# An antibody Fv against a bacterial KTSC domain-containing protein

The binder covers a patch of beta strands and the adjoining loop on a bacterial KTSC domain-containing protein. The strands offer valine and tryptophan side chains for nonpolar packing, while the loop places a methionine among acidic residues.

Target sequence: MPSTVIRRFVYDEMEENLWVEFTTGRRYVYSGVPHEVADAFRGAFAKGVYFNTRIRDRFPYREIVHEHPQAETQS

Starting heavy and light variable domains: VH: EVQLVESGAEVKKPGSSVKVSCKASGGTLSNSFISWVRQAPGQGLEWMGRILIAFGPARYAQKFQGRVTITADESTSTAYMELSSLRSEDTAVYYCARNGPGPRQRIFQYWGQGTTVTVSS VL: QSALTQPASVSGSLGQSVTISCTGTSSVNLKSNYVSWYQQHPGKAPNLMIYDSNRASGVSNRFSGSKSGNTASLTISGLQAEDEADYYCSSFGRGKRWVFGGGTKLTVL

Predicted structure:
Amino acid sequence: MPSTVIRRFVYDEMEENLWVEFTTGRRYVYSGVPHEVADAFRGAFAKGVYFNTRIRDRFPYREIVHEHPQAETQS
Amino acid sequence: EVQLVESGAEVKKPGSSVKVSCKASGGTLSNSFISWVRQAPGQGLEWMGRILIAFGPARYAQKFQGRVTITADESTSTAYMELSSLRSEDTAVYYCARNGPGPRQRIFQYWGQGTTVTVSS
Amino acid sequence: QSALTQPASVSGSLGQSVTISCTGTSSVNLKSNYVSWYQQHPGKAPNLMIYDSNRASGVSNRFSGSKSGNTASLTISGLQAEDEADYYCSSFGRGKRWVFGGGTKLTVL
Repeated sequence: MPSTVIRRFVYDEMEENLWVEFTTGRRYVYSGVPHEVADAFRGAFAKGVYFNTRIRDRFPYREIVHEHPQAETQS
Repeated sequence: EVQLVESGAEVKKPGSSVKVSCKASGGTLSNSFISWVRQAPGQGLEWMGRILIAFGPARYAQKFQGRVTITADESTSTAYMELSSLRSEDTAVYYCARNGPGPRQRIFQYWGQGTTVTVSS
Repeated sequence: QSALTQPASVSGSLGQSVTISCTGTSSVNLKSNYVSWYQQHPGKAPNLMIYDSNRASGVSNRFSGSKSGNTASLTISGLQAEDEADYYCSSFGRGKRWVFGGGTKLTVL
């Protein structure tokens, strides 16, 4: 059983990024998350269960070690 | 109602920097994108960059990369835009704008009143 | 050298209709992207009018937006004096960045 409890999350529609903060204070960004997956996550009754089964090991991710990192540039 | 209030007008010399603030009231800012858009006198609107307040990072237009830094303070509901190495062509009104929620993240739903920055020697 | 092309000016008489065009360039294809429209009166911040084909809250039904291929259009019917303003289209372009058209000055005669 995952012990991770989600404190809050935000889905970036434009970049298809799901930003997640856990109650431990750790933060992650999940890349390439389709809009329908993000909607299902938002509507899930047991958000932790949905995350662990449909998101955690299904999409590329990285941990955010700085609360306000410098942006990457694209043209 | 959501309101965005920007800091006051600035007069700067070439080569210096300016930092404009944008304070949000009415509604939660923590899940919001704040964009910065400028308008030179008699010219059109130009997108500079944006930030997701709660998580970052900022994303910048290529034209401003290396000169602009966008930051936020979630505890004060305030976003900041700092533009360095100022030139006379940076004279403009600088607007902050808040994107809509969810699917409306593609539009600029709320705008600040604008901050006039004048760069002259 | 805007990524979206708008006419510099358009005019119409009171009570008439006008259409302002916004055409994508090689860097922004409007066929697959949403287009929004903003009105700006002198000395004021821009104001959202149209988002795709939807009117923003409080916007008169005299304003409508449409899109055909790579061209979006803002149509204003029943022109009134207060419609005299600058109008900008905007879209989300390649490279995940926003672009604005160059703006159209509407004159009401």

Numbering runs sequentially along each chain and follows no antibody convention. All structures and binding effects here are model predictions, and none is an experimental finding. Each variant is built on and compared with the reference, the best design so far, which is initially the starting Fv.

## 1. Heavy F55->Y / light F92->K / light G95->S / light K96->W

Applied to the reference, these substitutions are predicted to strongly disfavor binding. In the reference, heavy F55 in CDR-H2 lies against target V10, W19, V20, E21 and R27. In CDR-L3, light F92 meets target M14, light G95 grazes target S75, and light K96 rests on target E15.

The variant cannot be placed reliably. An added hydroxyl on the strands or a charge beside the methionine could be costly, but neither is tested alone. The reference stays.

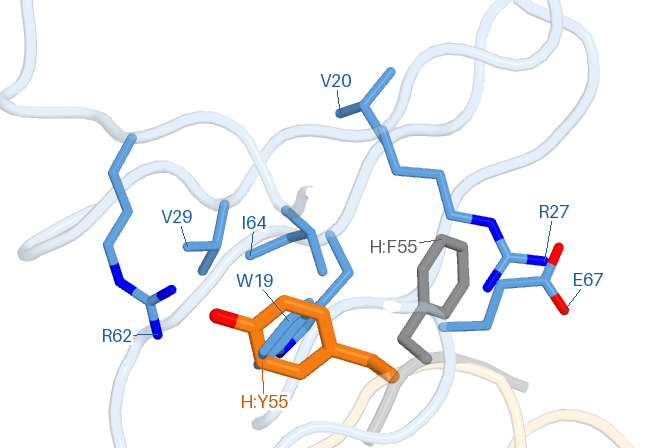
Heavy F55->Y, overlaid on the earlier pose near target W19, V20 and R27, with the old side chain gray, the new one orange and target residues blue. The close-ups each come from a single predicted structure, whose polar contacts are dashed; a bond that most other predictions lack is treated as absent in the text.

## 2. Heavy P103->K / light K96->N

My guess from the prediction is that this pair strengthens binding. Heavy P103 in CDR-H3 only brushes target E13, whereas lysine lies along it and forms salt bridges with target E13 and D39. Heavy R106 also gains a hydrogen bond to the target E13 backbone. Light position 96 trades its contact with target E15 for a faint one with M14.

A long, positive side chain reaching acidic residues is the likeliest explanation, though the substitutions are not separated. Both enter the reference.

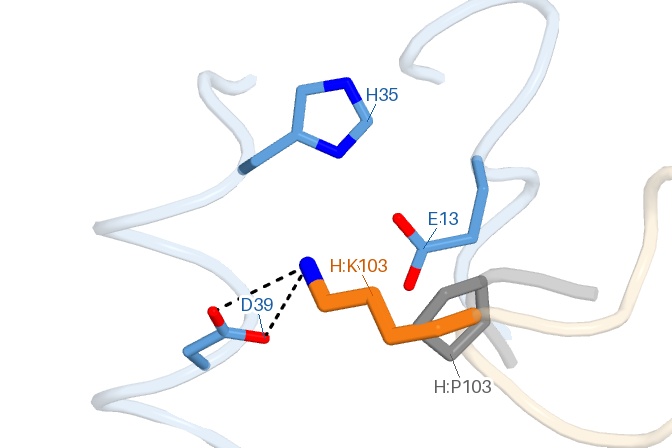
Heavy P103->K with target E13, H35 and D39.

## 3. Heavy G56->S / heavy R59->K / heavy K103->S / light R97->K

The model suggests that this set leaves affinity lower than before. Heavy S103 loses the salt bridges to target E13 and D39, and heavy K59 touches target E15 without the bridge arginine makes. Heavy S56 has no lasting contact, and light K97 skims target M14.

In the shifted pose, heavy R106 exchanges its backbone hydrogen bond for a salt bridge to target E13, apparently too little compensation for the lost charge pairs. Nothing is kept.

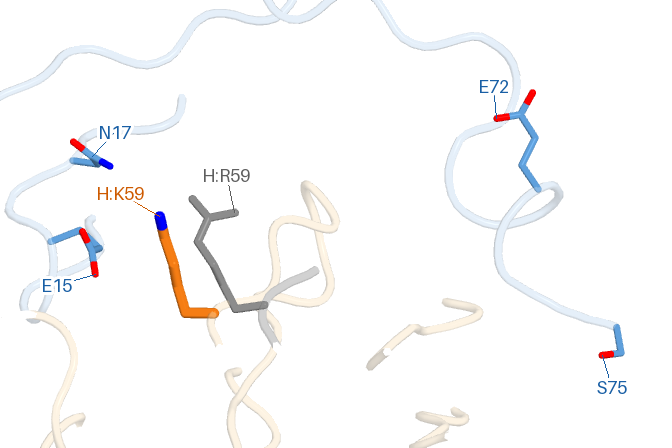
Heavy R59->K near target E15 and N17.

## 4. Heavy N31->S / heavy Q105->N

Comment on this pair: seems to hurt predicted binding badly. Heavy N31 in CDR-H1 normally contacts target V10, while heavy Q105 in CDR-H3 hydrogen-bonds to the backbone of target Y11 and E13.

No dependable pose emerges. Asparagine retains the amide but is one methylene shorter, so it may fail to reach that backbone; the smaller heavy S31 may also contribute. The reference stands.

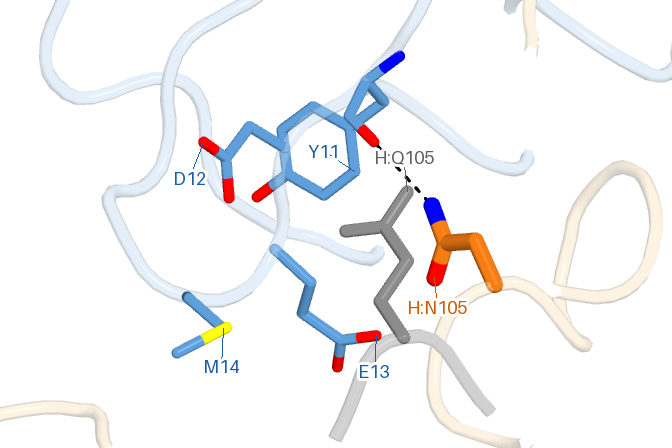
Heavy Q105->N beside target Y11, D12, E13 and M14.

## 5. Heavy G56->E / heavy R106->L

On the reference, these substitutions strongly disfavor binding in the model. Heavy E56 presses against target W19, which glycine hardly reaches. Heavy L106 contacts target M14 but cannot supply arginine's hydrogen bond to the target E13 backbone. The pose moves, and light N96 also settles against target M14.

The extra packing does not pay, perhaps because a carboxylate suits neither the tryptophan nor this generally acidic surface. Neither substitution is kept.

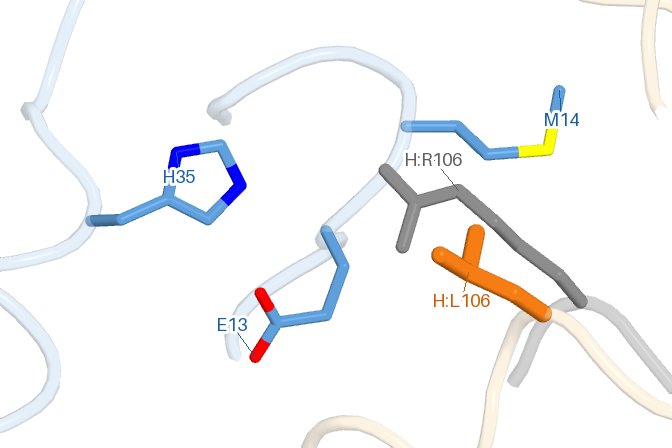
Heavy R106->L with target E13, M14 and H35.

## 6. Heavy F55->V / heavy Q105->V

My reading of the prediction is that this pair greatly weakens binding. The model finds no convincing placement, so only the old contacts offer clues. Valine is probably too short to cover the strands as heavy F55 does, and it lacks the amide with which heavy Q105 holds the target backbone. Either loss could matter, and the reference is unchanged.

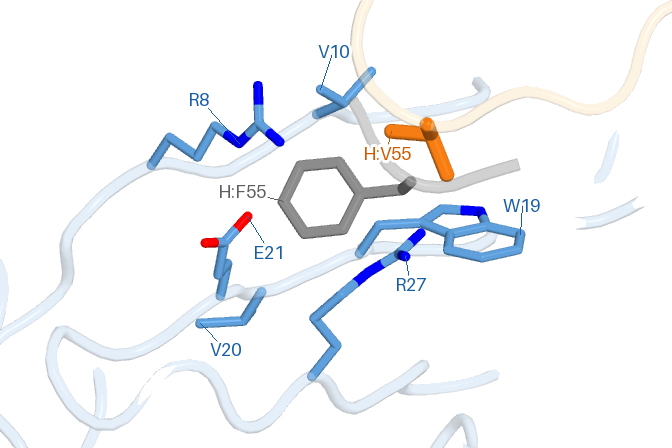
Heavy F55->V near target V10, W19, E21 and R27.

## 7. Heavy G56->M / light N96->F

The model puts affinity lower than before with these substitutions. Heavy M56 reaches target P69, and light F96 makes fuller contact with target M14. However, the pose shifts, heavy K103 loses its salt bridges to target E13 and D39, and heavy R106 loses its hydrogen bond. The added bulk seems to gain nonpolar contact at the expense of CDR-H3's polar interactions. The variant is set aside.

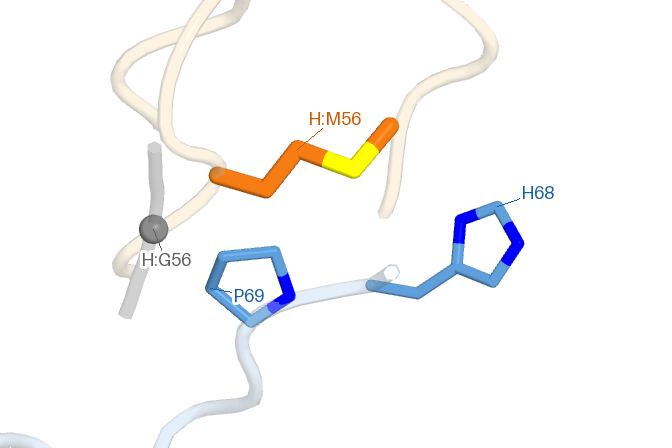
Heavy G56->M with target H68 and P69.

## 8. Heavy F55->N / heavy R59->Y / heavy G102->R / heavy K103->W

Note on this set: appears to hurt modelled binding. Heavy N55 leaves the strand patch for target H66. Heavy Y59 hydrogen-bonds to target N17 but gives up the salt bridge to E15, and heavy W103 merely grazes target E13. Heavy R102 sits against target R42, bringing like charges together.

The binder shifts, with heavy F33, A54 and P57 gaining contact with target V10, W19 and V29, respectively. This presumably fails to offset the lost aromatic packing and poorer charge matching. The reference stays.

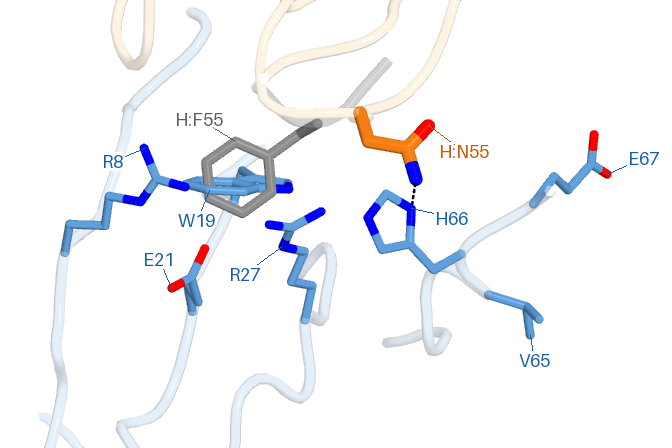
Heavy F55->N among target W19, R27 and H66.

## 9. Heavy Q105->H / light F92->M

Applied to the reference, this pair is expected to disfavor binding sharply. The variant has no trustworthy pose. Histidine can form hydrogen bonds, but its ring may not match the geometry of glutamine against the backbone of target Y11 and E13. Light M92 also removes an aromatic contact with target M14, so the cause is not isolated. Neither change is retained.

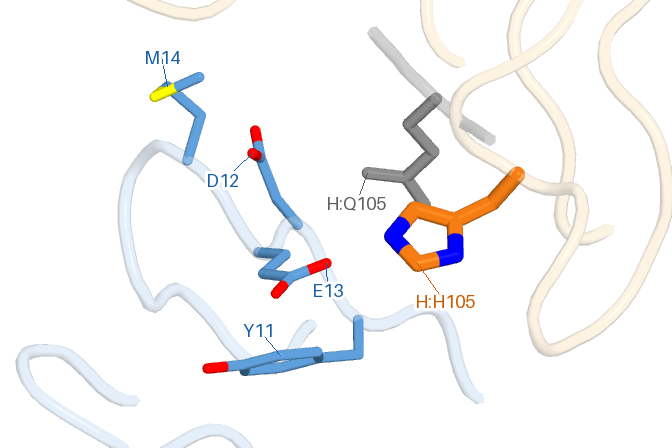
Heavy Q105->H beside target Y11, D12, E13 and M14.

## 10. Heavy R106->K / light R97->T

My guess, going by the model, is that these substitutions leave binding about unchanged. Heavy K106 rests on target M14 instead of hydrogen-bonding to the target E13 backbone, which suggests that this bond is dispensable. Light position 97 has no stable target contact either way. The reference is kept.

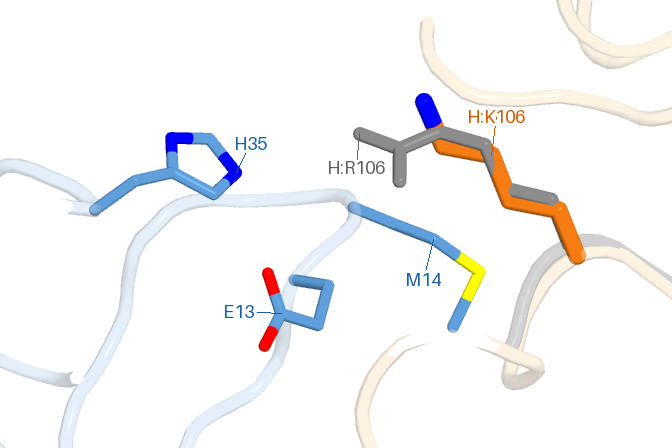
Heavy R106->K with target E13, M14 and H35.

## 11. Heavy I53->P

The model suggests that heavy I53->P leaves affinity roughly where it was. Although this position lies in CDR-H2 between contacting residues, neither side chain engages the target steadily. The loop appears to tolerate proline's restricted backbone, but the substitution is not adopted.

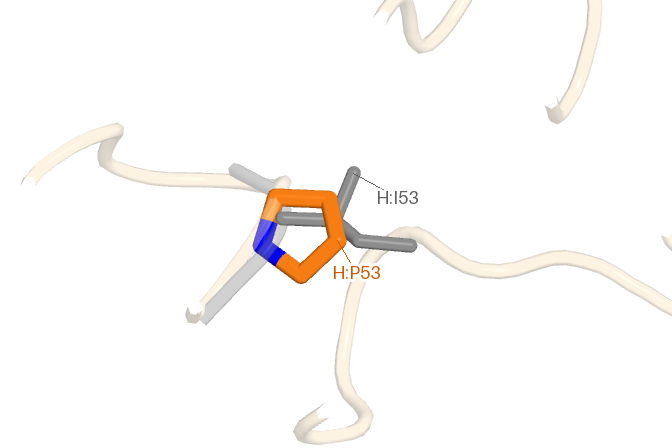
Heavy I53->P, with no target residue close enough to draw.

## 12. Heavy R50->T / light F92->Q

Comment on this pair: seems to matter little for predicted binding. Heavy T50 loses arginine's salt bridges to target D12 and E15 and its contact with M14. Light Q92 still lies against target M14.

Neighbors appear to compensate: heavy R59 gains a salt bridge to target D12, while light N96 and heavy R106 close in on target M14, heavy R106 giving up its hydrogen bond. The reference remains.

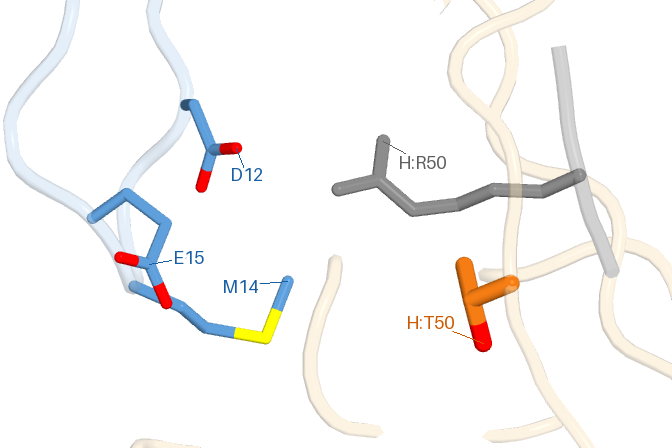
Heavy R50->T near target D12, M14 and E15.

## 13. Heavy P57->A

Applied to the reference, heavy P57->A is predicted to favor binding. Both proline and alanine sit against target W19, so the contacts at this position do not explain the gain. Removing the ring may let CDR-H2 settle more comfortably on the strands. Alanine joins the reference.

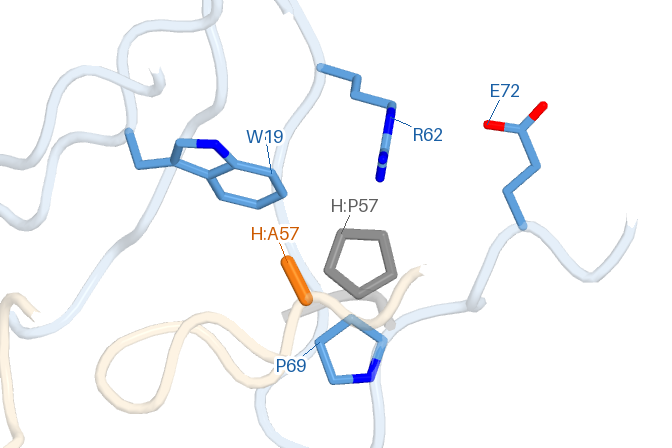
Heavy P57->A with target W19, R62, P69 and E72.

## 14. Heavy R50->K / heavy F55->I

From the computed result, my guess is that this pair weakens binding severely. Heavy K50 preserves the salt bridges to target D12 and E15. Heavy I55 retains only target W19, losing the packing with target V10, V20, E21 and R27 and a backbone hydrogen bond to R27. The pose shifts, and heavy F33 parts from target M14.

Loss of the broad, flat ring is the more plausible cause, since hydrophobic character alone does not preserve these contacts. The variant is dropped.

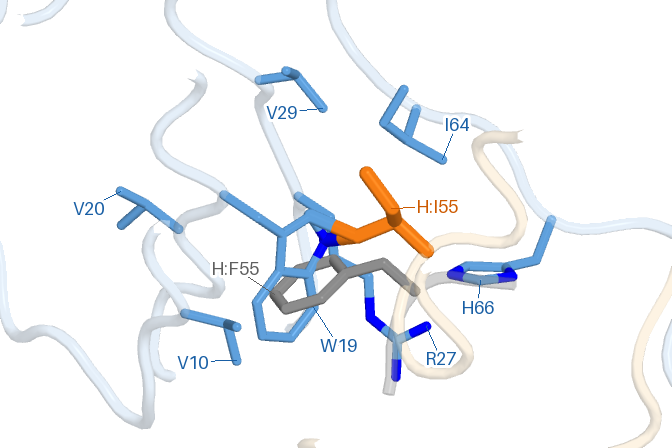
Heavy F55->I near target V10, W19, V20 and R27.

## 15. Heavy S32->Y / heavy N99->M / heavy R106->F / light R97->T

The model suggests that this set leaves affinity higher than before. Heavy R106 lies against target M14 in the current reference, and phenylalanine keeps that contact. The other substituted positions have no persistent target contact before or after. The pose shifts, and heavy F33 loses touch with target M14.

An aromatic ring may suit methionine better, and heavy Y32 or M99 may shape the loops indirectly, but the contacts do not settle the cause. All four substitutions enter the reference.

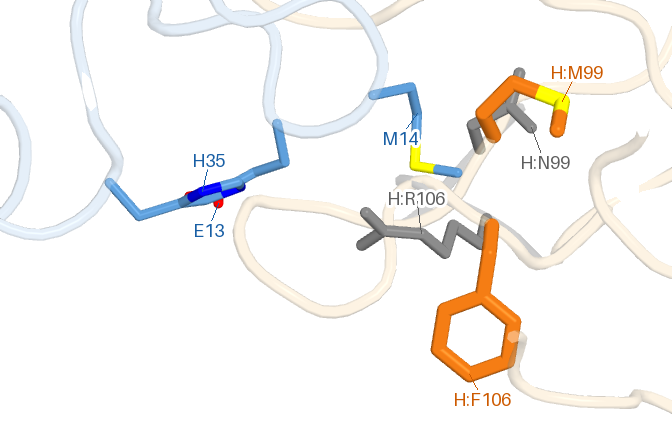
Heavy R106->F / heavy N99->M with target E13, M14 and H35.

## 16. Light K31->G

Note on light K31->G: seems not to matter for modelled binding. This CDR-L1 position makes no sustained target contact as lysine or glycine, so its positive charge probably contributes little despite the acidic site. The reference keeps lysine.

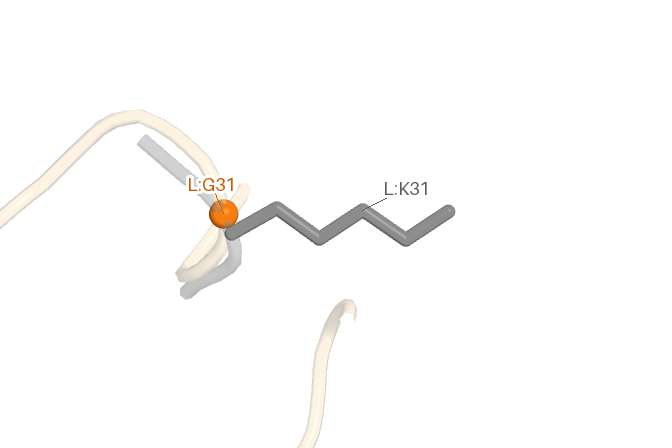
Light K31->G, with no target residue within drawing range.

## 17. Heavy I53->P / light K31->G

Applied together to the reference, these substitutions are computed to be roughly binding-neutral. Neither position holds a target contact, matching their separate tests. The pose shifts and heavy Q105 loses its packing against target M14, apparently at little cost. The pair is not carried forward.

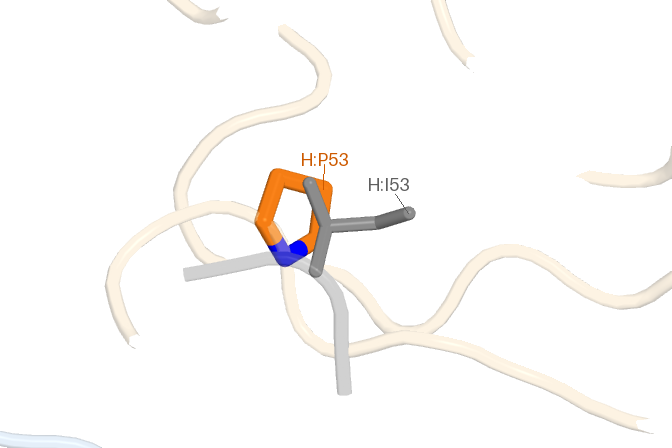
Heavy I53->P, with no target residue near enough to appear.

## 18. Light G93->T

My guess from the model is that light G93->T leaves binding essentially unchanged. The pose moves, but neither residue at this CDR-L3 position engages the target consistently. There seems to be room for threonine without any benefit from it, and the reference stays.

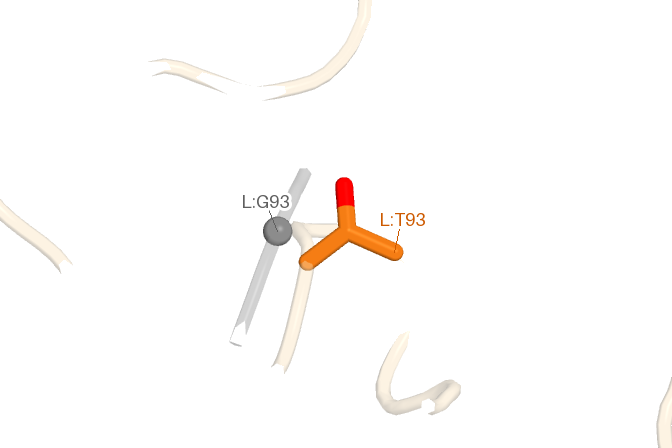
Light G93->T, with no target residue close enough to show.

## The resulting design and what the target favors

The best design overall is variant 15: VH: EVQLVESGAEVKKPGSSVKVSCKASGGTLSNYFISWVRQAPGQGLEWMGRILIAFGAARYAQKFQGRVTITADESTSTAYMELSSLRSEDTAVYYCARMGPGKRQFIFQYWGQGTTVTVSS VL: QSALTQPASVSGSLGQSVTISCTGTSSVNLKSNYVSWYQQHPGKAPNLMIYDSNRASGVSNRFSGSKSGNTASLTISGLQAEDEADYYCSSFGRGNTWVFGGGTKLTVL

It carries heavy S32->Y / P57->A / N99->M / P103->K / R106->F and light K96->N / R97->T. Its interface is modelled with confidence, and its predicted binding is far better than that of the starting Fv.

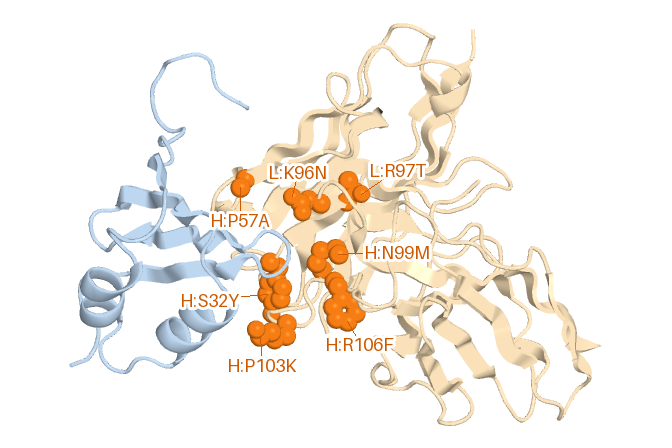
The whole final complex, with the target pale blue, the binder pale orange and side chains that differ from the start as orange spheres.

On the strands, the predictions favor phenylalanine at heavy 55, spanning target V10, W19, V20, E21 and R27, supported by heavy L52 and a small alanine at heavy 57. At the loop, they favor glutamine at heavy 105, with the reach to hydrogen-bond to the backbone of target Y11 and E13. Every variant replacing heavy F55 or Q105 fares worse, even with similar side chains, although each also carries other substitutions.

For the acidic residues, the predictions favor long, positive partners: heavy K103 for target E13 and D39, and heavy R59 for target E15. Heavy R50 pairs with target D12 and E15 but appears replaceable when neighbors compensate. Target M14 is surrounded by aromatic heavy F106, light F92 and light W98, though glutamine at light 92 is tolerated in one variant.

The predictions argue against enlarging heavy G56, removing the charge at heavy 103 or placing a positive residue beside target R42, all inferred from combined substitutions. The changes tried at heavy 53, light 31 and light 93, which lack steady target contact, offer no predicted gain.